Interviewer: What surface does this minibinder cover on its target, a DUF1795 domain-containing protein?

Designer: It covers an exposed strand edge, neighboring hydrophobic side chains, and a helix ending in a lysine-rich stretch.

Interviewer: The target sequence is: MTRYLTHDVILNLGDEAHEDSTLNMLRFPDRQTTLVIARSPVATTKTLDEALEEQLNVLRKKSKALTITPAKVTRLGSNEHPVDSREMAIQFMVGDKPHYQLQAACLIPGQQRMLVLNYSKPGPLSDDDISHWRALKDELRFA

The 85-residue starting binder is: RRNGKIVLVVPVVAIDRENPDDDVVITFIFYEDENGYIEVDVEVVDDDEVIDADIEVVYEGRTIYVYIEANGKTYTYTIHYIVIQ

Structure prediction before any mutation:
């Protein structure tokens, strides 16, 4: 039995087949930052590292205006419910302006899907922004 | 083309479940208008080039529906956004 939770509603989808093509975007205007939540399917035979590297390789091949740091091991969630994850920093050029992103990726517990969090700003991230990003990662819980 | 300020660029990898060599990157370029609503341009990127695609974007409050047809395939995204004060 599948329940689908959003900020506003909980849906009971039962056993109905579905694909979740939703991107969630949370804007923080006082900080000028944005959090995006994306999901992608993962083959049952792939580890987090294999799935993530597949996506990063496609990004590197398909977009020359993008710079990605090596993925680092990190954790999403609290010490009580930690989820193994990877974090990287990404820079895009849009026109002549750089846009900076921090991304974290993990396998969604109990699902064949990868979750990607994207925290970004159209300029360099401040120490306060990095603290906010860290808090979002530490306080995350899976439904 | 957009009069708003770019607030976010999100590349999304679209894996072709039947033909992995047909993977593409769908790049969403988000703009904020003067009223705080988000508009989006969509580019389908394959082999470092923006390819021809039929793109339909429907705006409904703070929800954006994106329908993409490229290379005989369809891609659908729903973008829900909120503004945190």
């Amino acid at each position: 039995m599948t329940r689908y939770l959003t900020h506003d509603v909980i849906l009971n989808l039962g056993d109905e087949a579905h694909e979740d093509s939703t991107l969630n975007m949370l804007r923080f205007p006082d900080r000028q930052t944005t959090l995006v939540i994306a999901r992608s399917p993962v083959a049952t035979t792939k580890t987090l590292d294999e799935a993530l590297e597949e996506q990063l390789n496609v990004l590197r091949k398909k977009s020359k205006a993008l710079t990605i740091t090596p993925a680092k091991v990190t954790r999403l969630g609290s010490n009580e419910h930690p989820v193994d994850s990877r974090e990287m920093a990404i820079q895009f050029m849009v026109g002549d302006k750089p846009h900076y992103q921090l991304q974290a990726a993990c396998l969604i517990p109990g699902q064949q899907r990868m979750l990607v969090l994207n925290y970004s700003k159209p300029g360099p991230l401040s120490d306060d922004d990095i603290s906010h990003w860290r808090a979002l990662k530490d306080e995350l819980r899976f439904a | 083309r957009r009069n708003g300020k770019i607030v976010l660029v999100v590349p999304v990898v679209a894996i072709d479940r039947e033909n992995p060599d047909d993977d593409v990157v769908i790049t969403f370029i988000f703009y904020e208008d003067e009223n705080g609503y988000i508009e989006v341009d969509v580019e389908v990127v394959d082999d470092d080039e923006v390819i021809d695609a039929d793109i339909e974007v429907v705006y409904e409050g703070r929800t954006i529906y994106v329908y993409i047809e490229a290379n005989g395939k369809t891609y659908t995204y729903t973008i829900h956004y909120i503004v945190i004060q």

How do they fit together?

Designer: Binder residues 76 to 84 pair backbone to backbone with the target strand from Ser21 to Arg27. Binder Pro11, Val13 and Val25 rest against the target helix around Leu59. Every structure and outcome here reflects a prediction model's picture of the interface, not a laboratory measurement.

Interviewer: What does mutating binder Arg17 to Val do?

Designer: Predicted binding is unchanged. The loop arginine only grazes target Pro41, and valine finds no lasting partner, so little seems to be at stake.

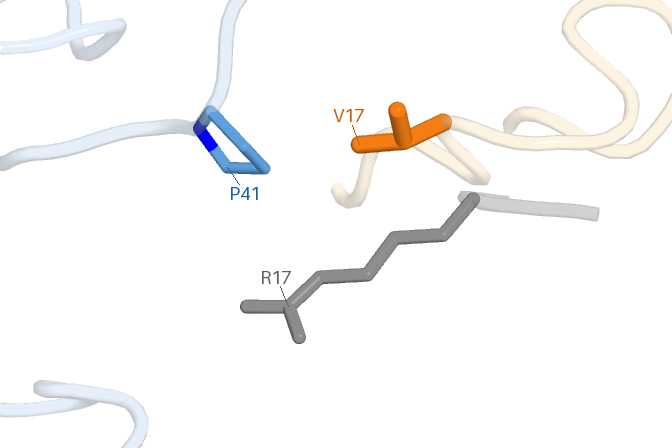
Arg17 to Val near target Pro41, with the old binder overlaid on the new pose, the old side chain gray, the new orange and target residues blue. Each close-up shows one of several predicted models, with close polar atoms joined by dashes; the discussion ignores those that don't recur across predictions.

Interviewer: And Val25 to Glu with Ile82 to Phe?

Designer: That variant scores below the start, and its placement is too uncertain to describe. Binder Val25 normally meets target Val58, Leu59 and Lys62, where burying a carboxylate could be costly. Phenylalanine might also crowd target Leu26, so either mutation could be responsible.

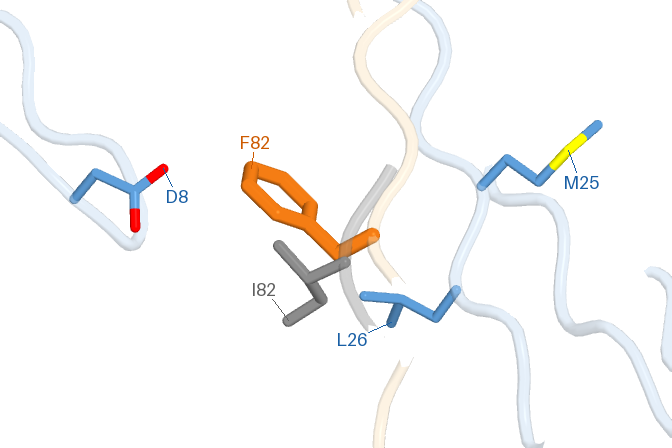
Ile82 to Phe with target Asp8, Met25 and Leu26.

Interviewer: What about Val9 to Arg with Ile82 to Val?

Designer: They score level with the start. Arginine keeps the contacts with target Val94 and Gln101 and adds Phe92. The smaller residue at binder position 82 preserves both the strand pairing and the packing against target Leu26.

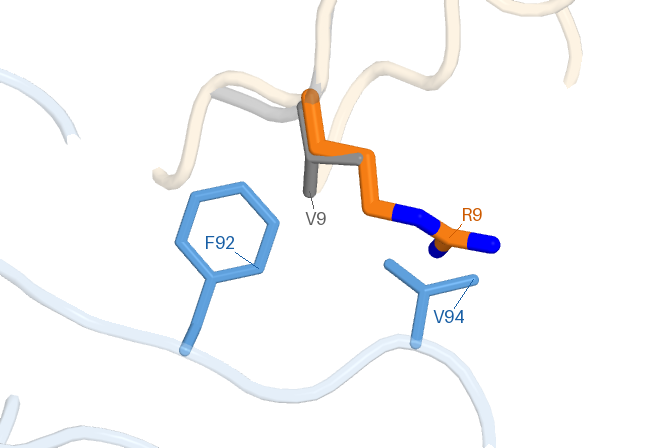
Val9 to Arg with target Phe92 and Val94.

Interviewer: Suppose Asp48 goes to Ser and Val83 to Ala?

Designer: There is no predicted gain or loss. Serine stays against target Lys64, trading a hydrogen bond to that residue's backbone for one to Lys62. Alanine largely lets go of target Pro29.

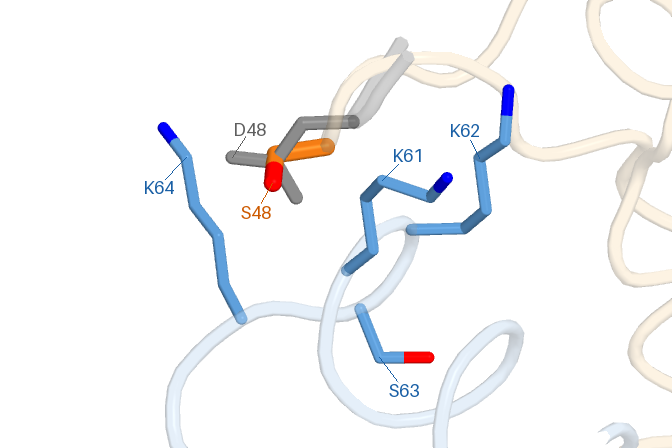
Asp48 to Ser with target Lys61 through Lys64.

Interviewer: How does Thr78 to Gln fare?

Designer: It is computed to be neutral. The hydrogen bonds to target Ser21 and Leu23 use the backbone, which glutamine supplies equally well. Elsewhere, binder Arg17 forms a salt bridge with target Glu54 but also approaches the like-charged Lys46.

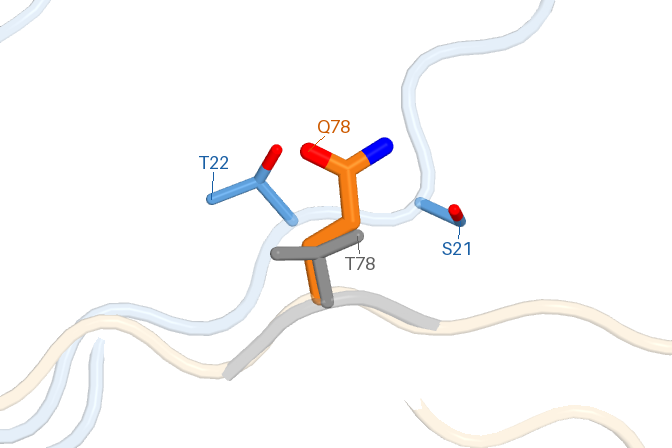
Thr78 to Gln with target Ser21 and Thr22.

Interviewer: And next door, Tyr77 to Phe?

Designer: It scores about the same, so the start remains the running best. Either ring only brushes the target near Ser21, which suggests the hydroxyl matters little. Binder Asp47 loses its salt bridge to target Lys62 without evident cost.

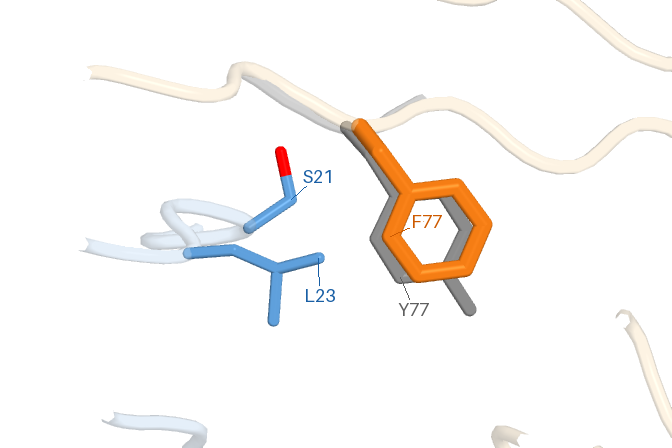
Tyr77 to Phe with target Ser21 and Leu23.

Interviewer: What happens with Val9 to Pro and Asp48 to Lys?

Designer: Predicted binding is improved, and this becomes the running best. Proline keeps the contacts with target Val94 and Gln101 while adding Phe92 and His99. Lysine lies along the end of the target helix, hydrogen bonding to the backbone from Arg60 through Ser63, although binder Asp47 loses its salt bridge.

A compact ring plausibly suits the aromatic patch, and a positive charge suits the exposed carbonyls at a helix's end. Neither mutation appears alone, so I can't divide the credit.

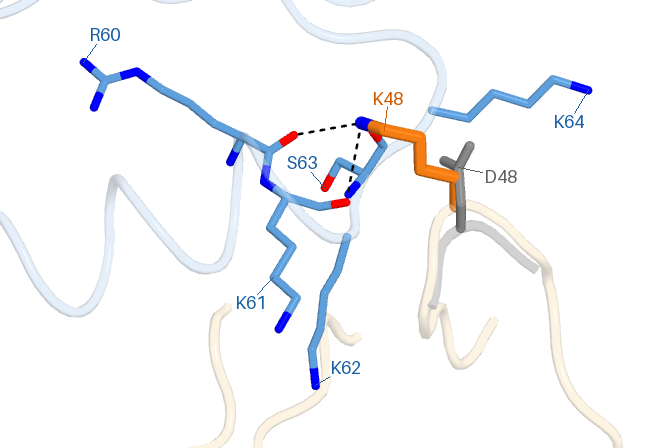
Asp48 to Lys with target Arg60 through Lys64.

Interviewer: On that background, what does Phe30 to Ser do?

Designer: It is expected neither to help nor to hurt. Serine gives up most of the ring's contact with target Met25, while binder Leu8 picks up target Val36. That may compensate, or the ring may simply be dispensable.

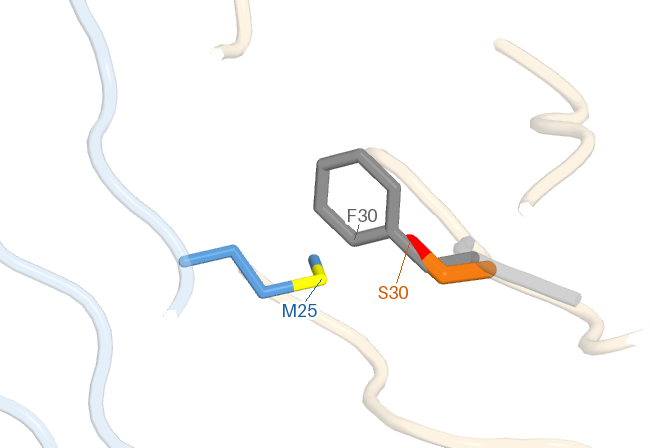
Phe30 to Ser with target Met25.

Interviewer: And His80 to Tyr?

Designer: The variant scores alongside the running best. Histidine's packing against target Thr22 disappears, but the backbone bonds to Leu23 and Met25 persist, and those probably matter more.

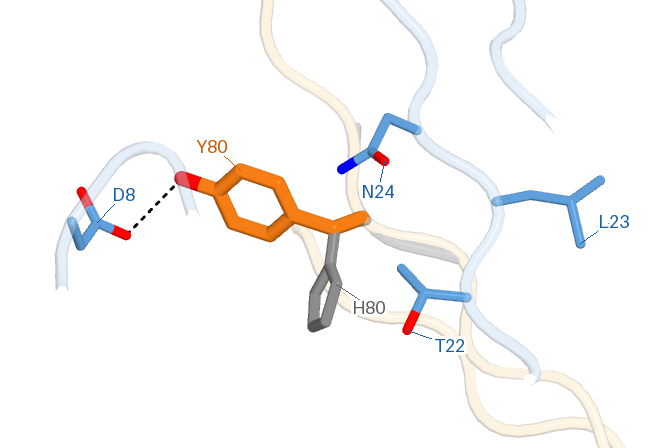
His80 to Tyr with target Asp8, Thr22, Leu23 and Asn24.

Interviewer: How about Arg17 to Thr with Val45 to Ile?

Designer: That is a predicted loss. Threonine drops arginine's faint contacts around target Pro41, and isoleucine, like valine, only skims target Lys62 and Ser63. Binder Ile15 also leaves target Glu54, but these small changes don't clearly explain the result.

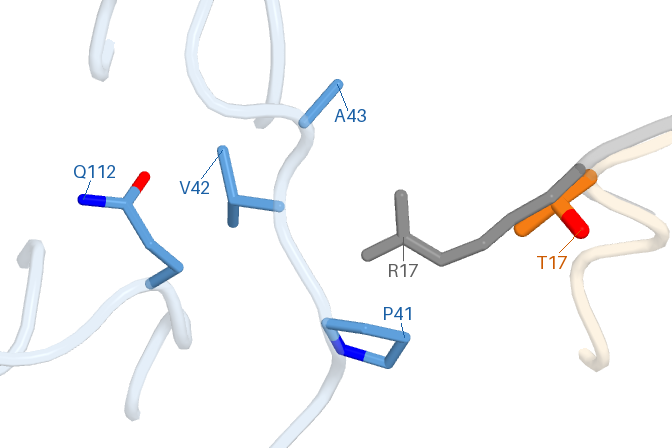
Arg17 to Thr with target Pro41, Val42, Ala43 and Gln112.

Interviewer: What of Val25 to Met by itself?

Designer: It is computed to be unfavorable. Methionine retains target Leu59 and reaches Ser63, but other contacts rearrange: binder Ile15 leaves target Glu54, and binder Asp21 loses its hydrogen bond to target Lys62. The longer side chain may nudge the neighboring loop off the helix.

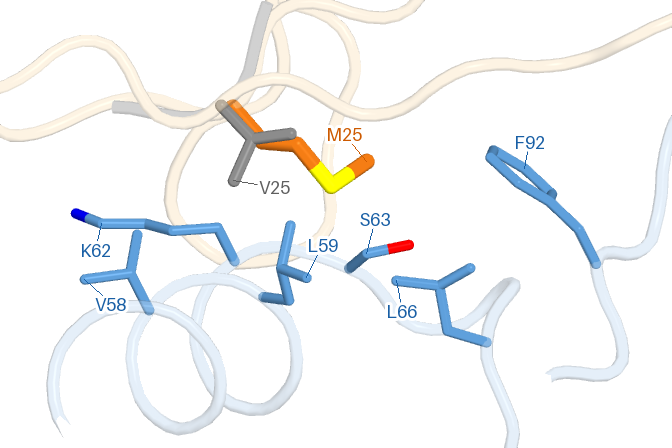
Val25 to Met with target Val58, Leu59, Lys62, Ser63, Leu66 and Phe92.

Interviewer: And Val10 to Leu with Asp23 to Ser?

Designer: The predicted gain is large, and both mutations carry forward. Leucine keeps valine's contact with target Val36 and extends to Asn118. Serine preserves aspartate's contacts with target Val58 and Lys62 while removing a negative charge beside Glu54. Fuller packing and less repulsion are both plausible causes, and the pair doesn't separate them.

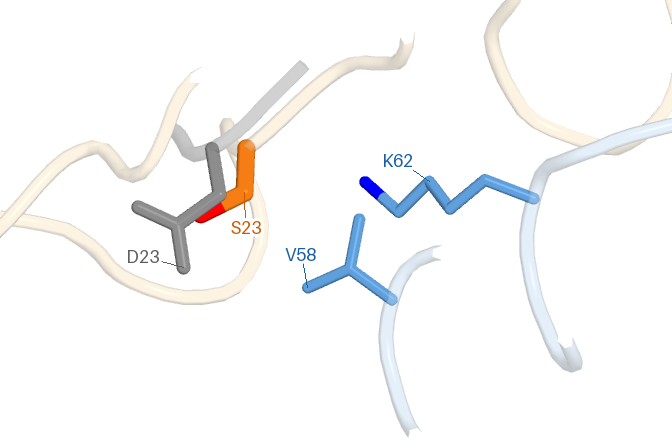
Asp23 to Ser with target Val58 and Lys62.

Interviewer: What if Ser23 then goes to Met, and Gln85 to Met?

Designer: Predicted binding holds steady. Binder Met23 adds packing on target Glu54 as binder Ile15 loses it, and position 85 remains marginal near target Pro29. Serine stays, though the tie fits the idea that position 23 mainly benefits from losing its negative charge.

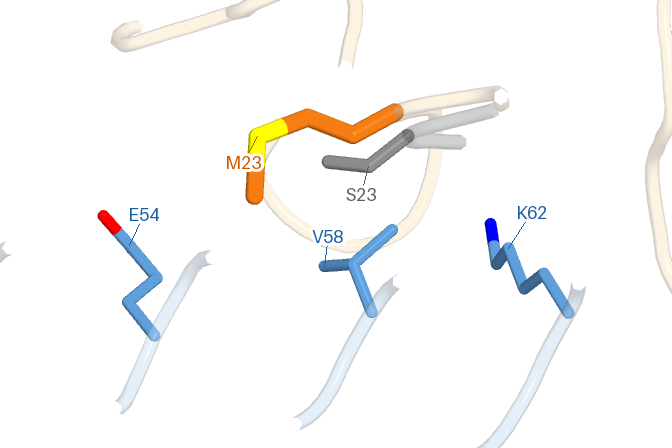
Ser23 to Met with target Glu54, Val58 and Lys62.

Interviewer: How do His80 to Glu and Ile82 to Gln compare?

Designer: Together they are computed to be neutral. Both retain their backbone pairing and their packing on target Thr22 and Leu26, respectively, and glutamine also reaches target His7. This face of the binder strand appears to accept polar side chains.

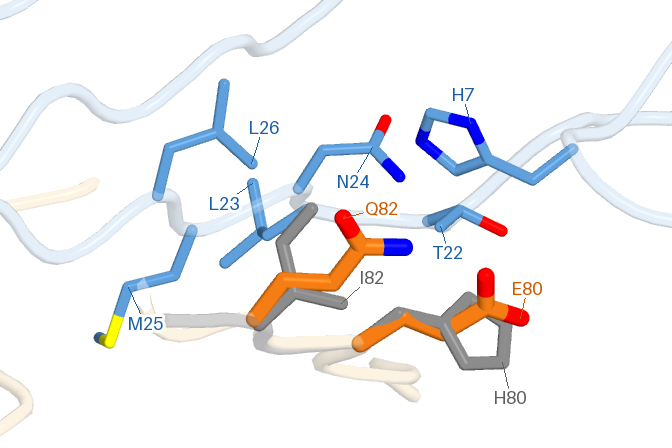
His80 to Glu and Ile82 to Gln with target His7 and Thr22 through Leu26.

Interviewer: And Ile6 to Leu?

Designer: Predicted binding is unchanged. Leucine settles against target Val94 and His99, which isoleucine hardly reaches, but binder Pro11 loses target Leu66. The two effects may cancel.

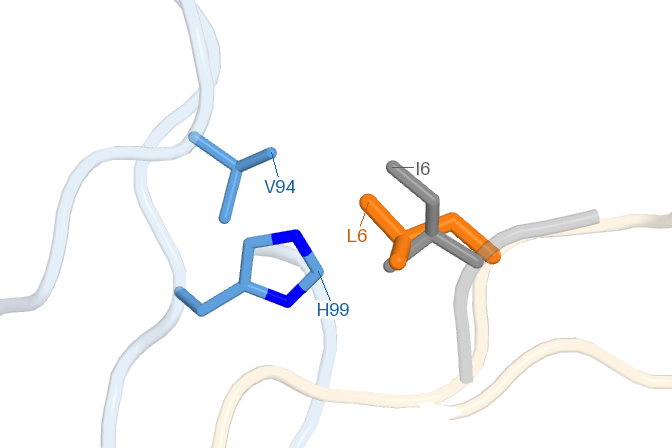
Ile6 to Leu with target Val94 and His99.

Interviewer: What comes of Val7 to Asn with His80 to Leu?

Designer: The pair is expected to hurt. Asparagine gives up valine's packing on target Arg27 for glancing contacts with His99 and Pro122, and binder Pro11 loses target Leu66. Leucine retains histidine's contacts, which points toward position 7 without establishing it as the cause.

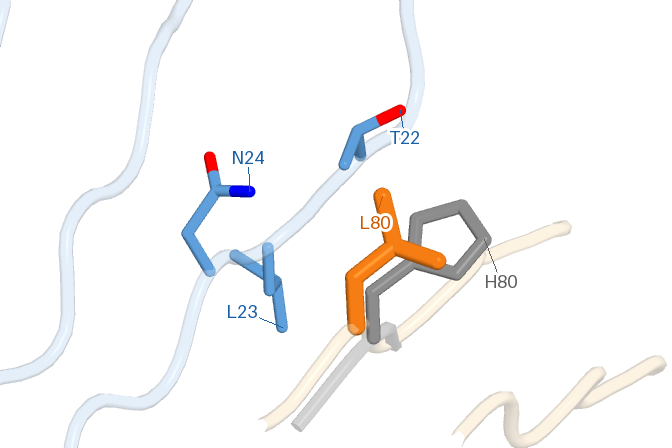
His80 to Leu with target Thr22, Leu23 and Asn24.

Interviewer: What about Val45 to Trp?

Designer: It scores above the running best and replaces it. Valine scarcely reaches target Lys62 and Ser63, whereas tryptophan lies against Ser63 and Lys64. Binder Val25 also gains contact with target Val58 and Ser63. The broad ring probably spans a gap that valine and isoleucine leave open.

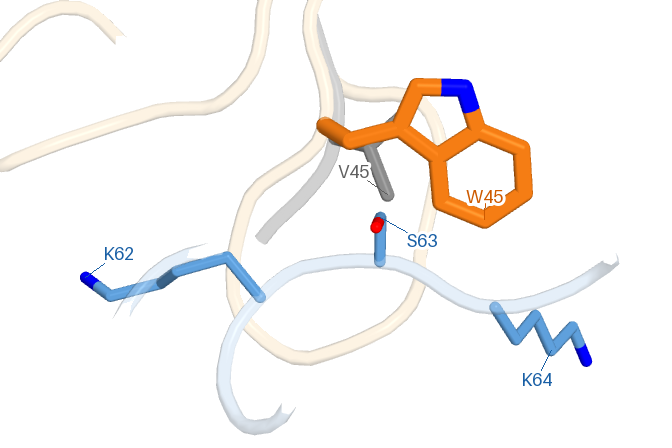
Val45 to Trp with target Lys62, Ser63 and Lys64.

Interviewer: And Ile79 to Tyr with His80 to Leu?

Designer: Predicted binding is sharply reduced. Position 79 loses its packing on target Leu23 and Met25, and position 80 loses its backbone bonds to them. Both end up near target Ser21, while binder Val83 takes over those bonds, so the strand pairing has slipped out of register. Tyrosine may fit poorly in isoleucine's place, but both variants containing Leu80 lose ground, so leucine may contribute.

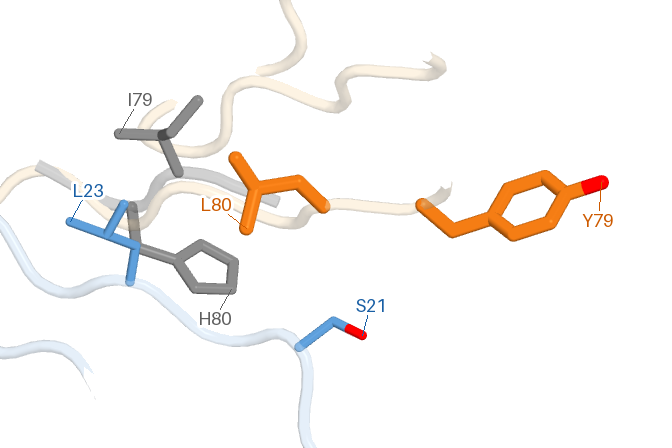
Ile79 to Tyr and His80 to Leu near target Ser21 and Leu23, with the old binder overlaid on the new pose.

Interviewer: How does Ile15 to Leu with Ile29 to Tyr fare?

Designer: It scores about even with the running best and isn't kept. Leucine meets target Glu54 just as isoleucine does, and tyrosine firms up a faint contact with target Val94 without apparent benefit.

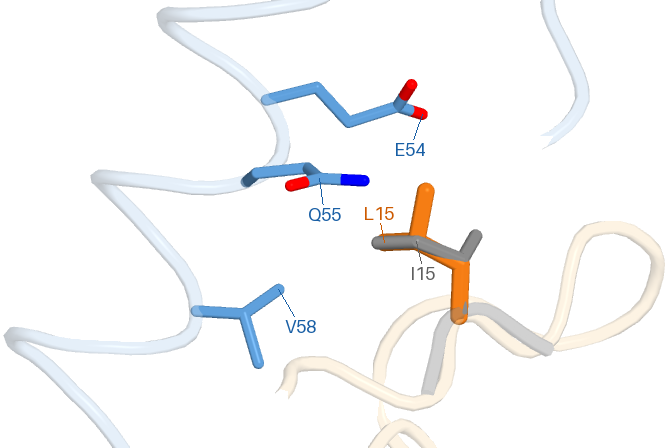
Ile15 to Leu with target Glu54, Gln55 and Val58.

Interviewer: Which design is best overall?

Designer: The one combining Val9 to Pro, Val10 to Leu, Asp23 to Ser, Val45 to Trp and Asp48 to Lys. It scores far above the start, with a confidently predicted interface.

Its sequence is: RRNGKIVLPLPVVAIDRENPDDSVVITFIFYEDENGYIEVDVEVWDDKEVIDADIEVVYEGRTIYVYIEANGKTYTYTIHYIVIQ

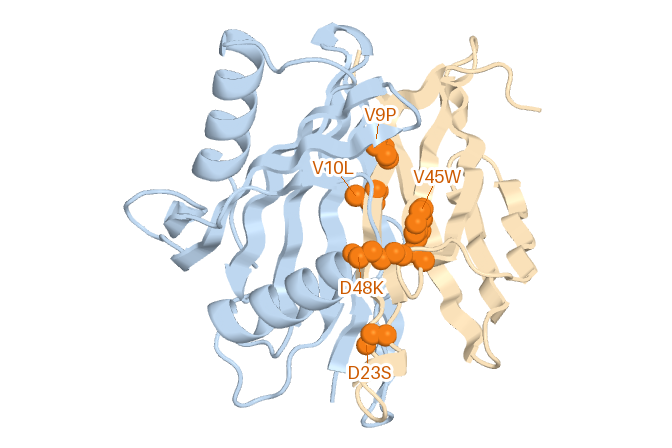
The final complex, with the target pale blue, the binder pale orange and side chains that differ from the start as orange spheres.

Interviewer: So what does this target want from a binder?

Designer: The predictions favor a strand paired in register with target Ser21 to Arg27, with binder Ile79 against target Leu23 and Met25. Binder positions 78, 80 and 82 supply backbone bonds and accept several side chains, including polar ones.

They also favor nonpolar packing: binder Pro9 by target Phe92 and His99, binder Leu10 by target Val36, and the binder's compact Pro11, Val13 and Val25 along the helix. Around that helix and its end, the preferred binder has an uncharged residue at 23, a large aromatic at 45 and lysine at 48. Of the retained mutations, only the tryptophan's predicted benefit is isolated.

What they disfavor is a longer side chain at binder position 25 and, judging from paired mutations only, an acid at 23 or 25, asparagine at 7, or tyrosine at 79 with leucine at 80. Extra contacts alone are often not enough, especially when they displace existing ones.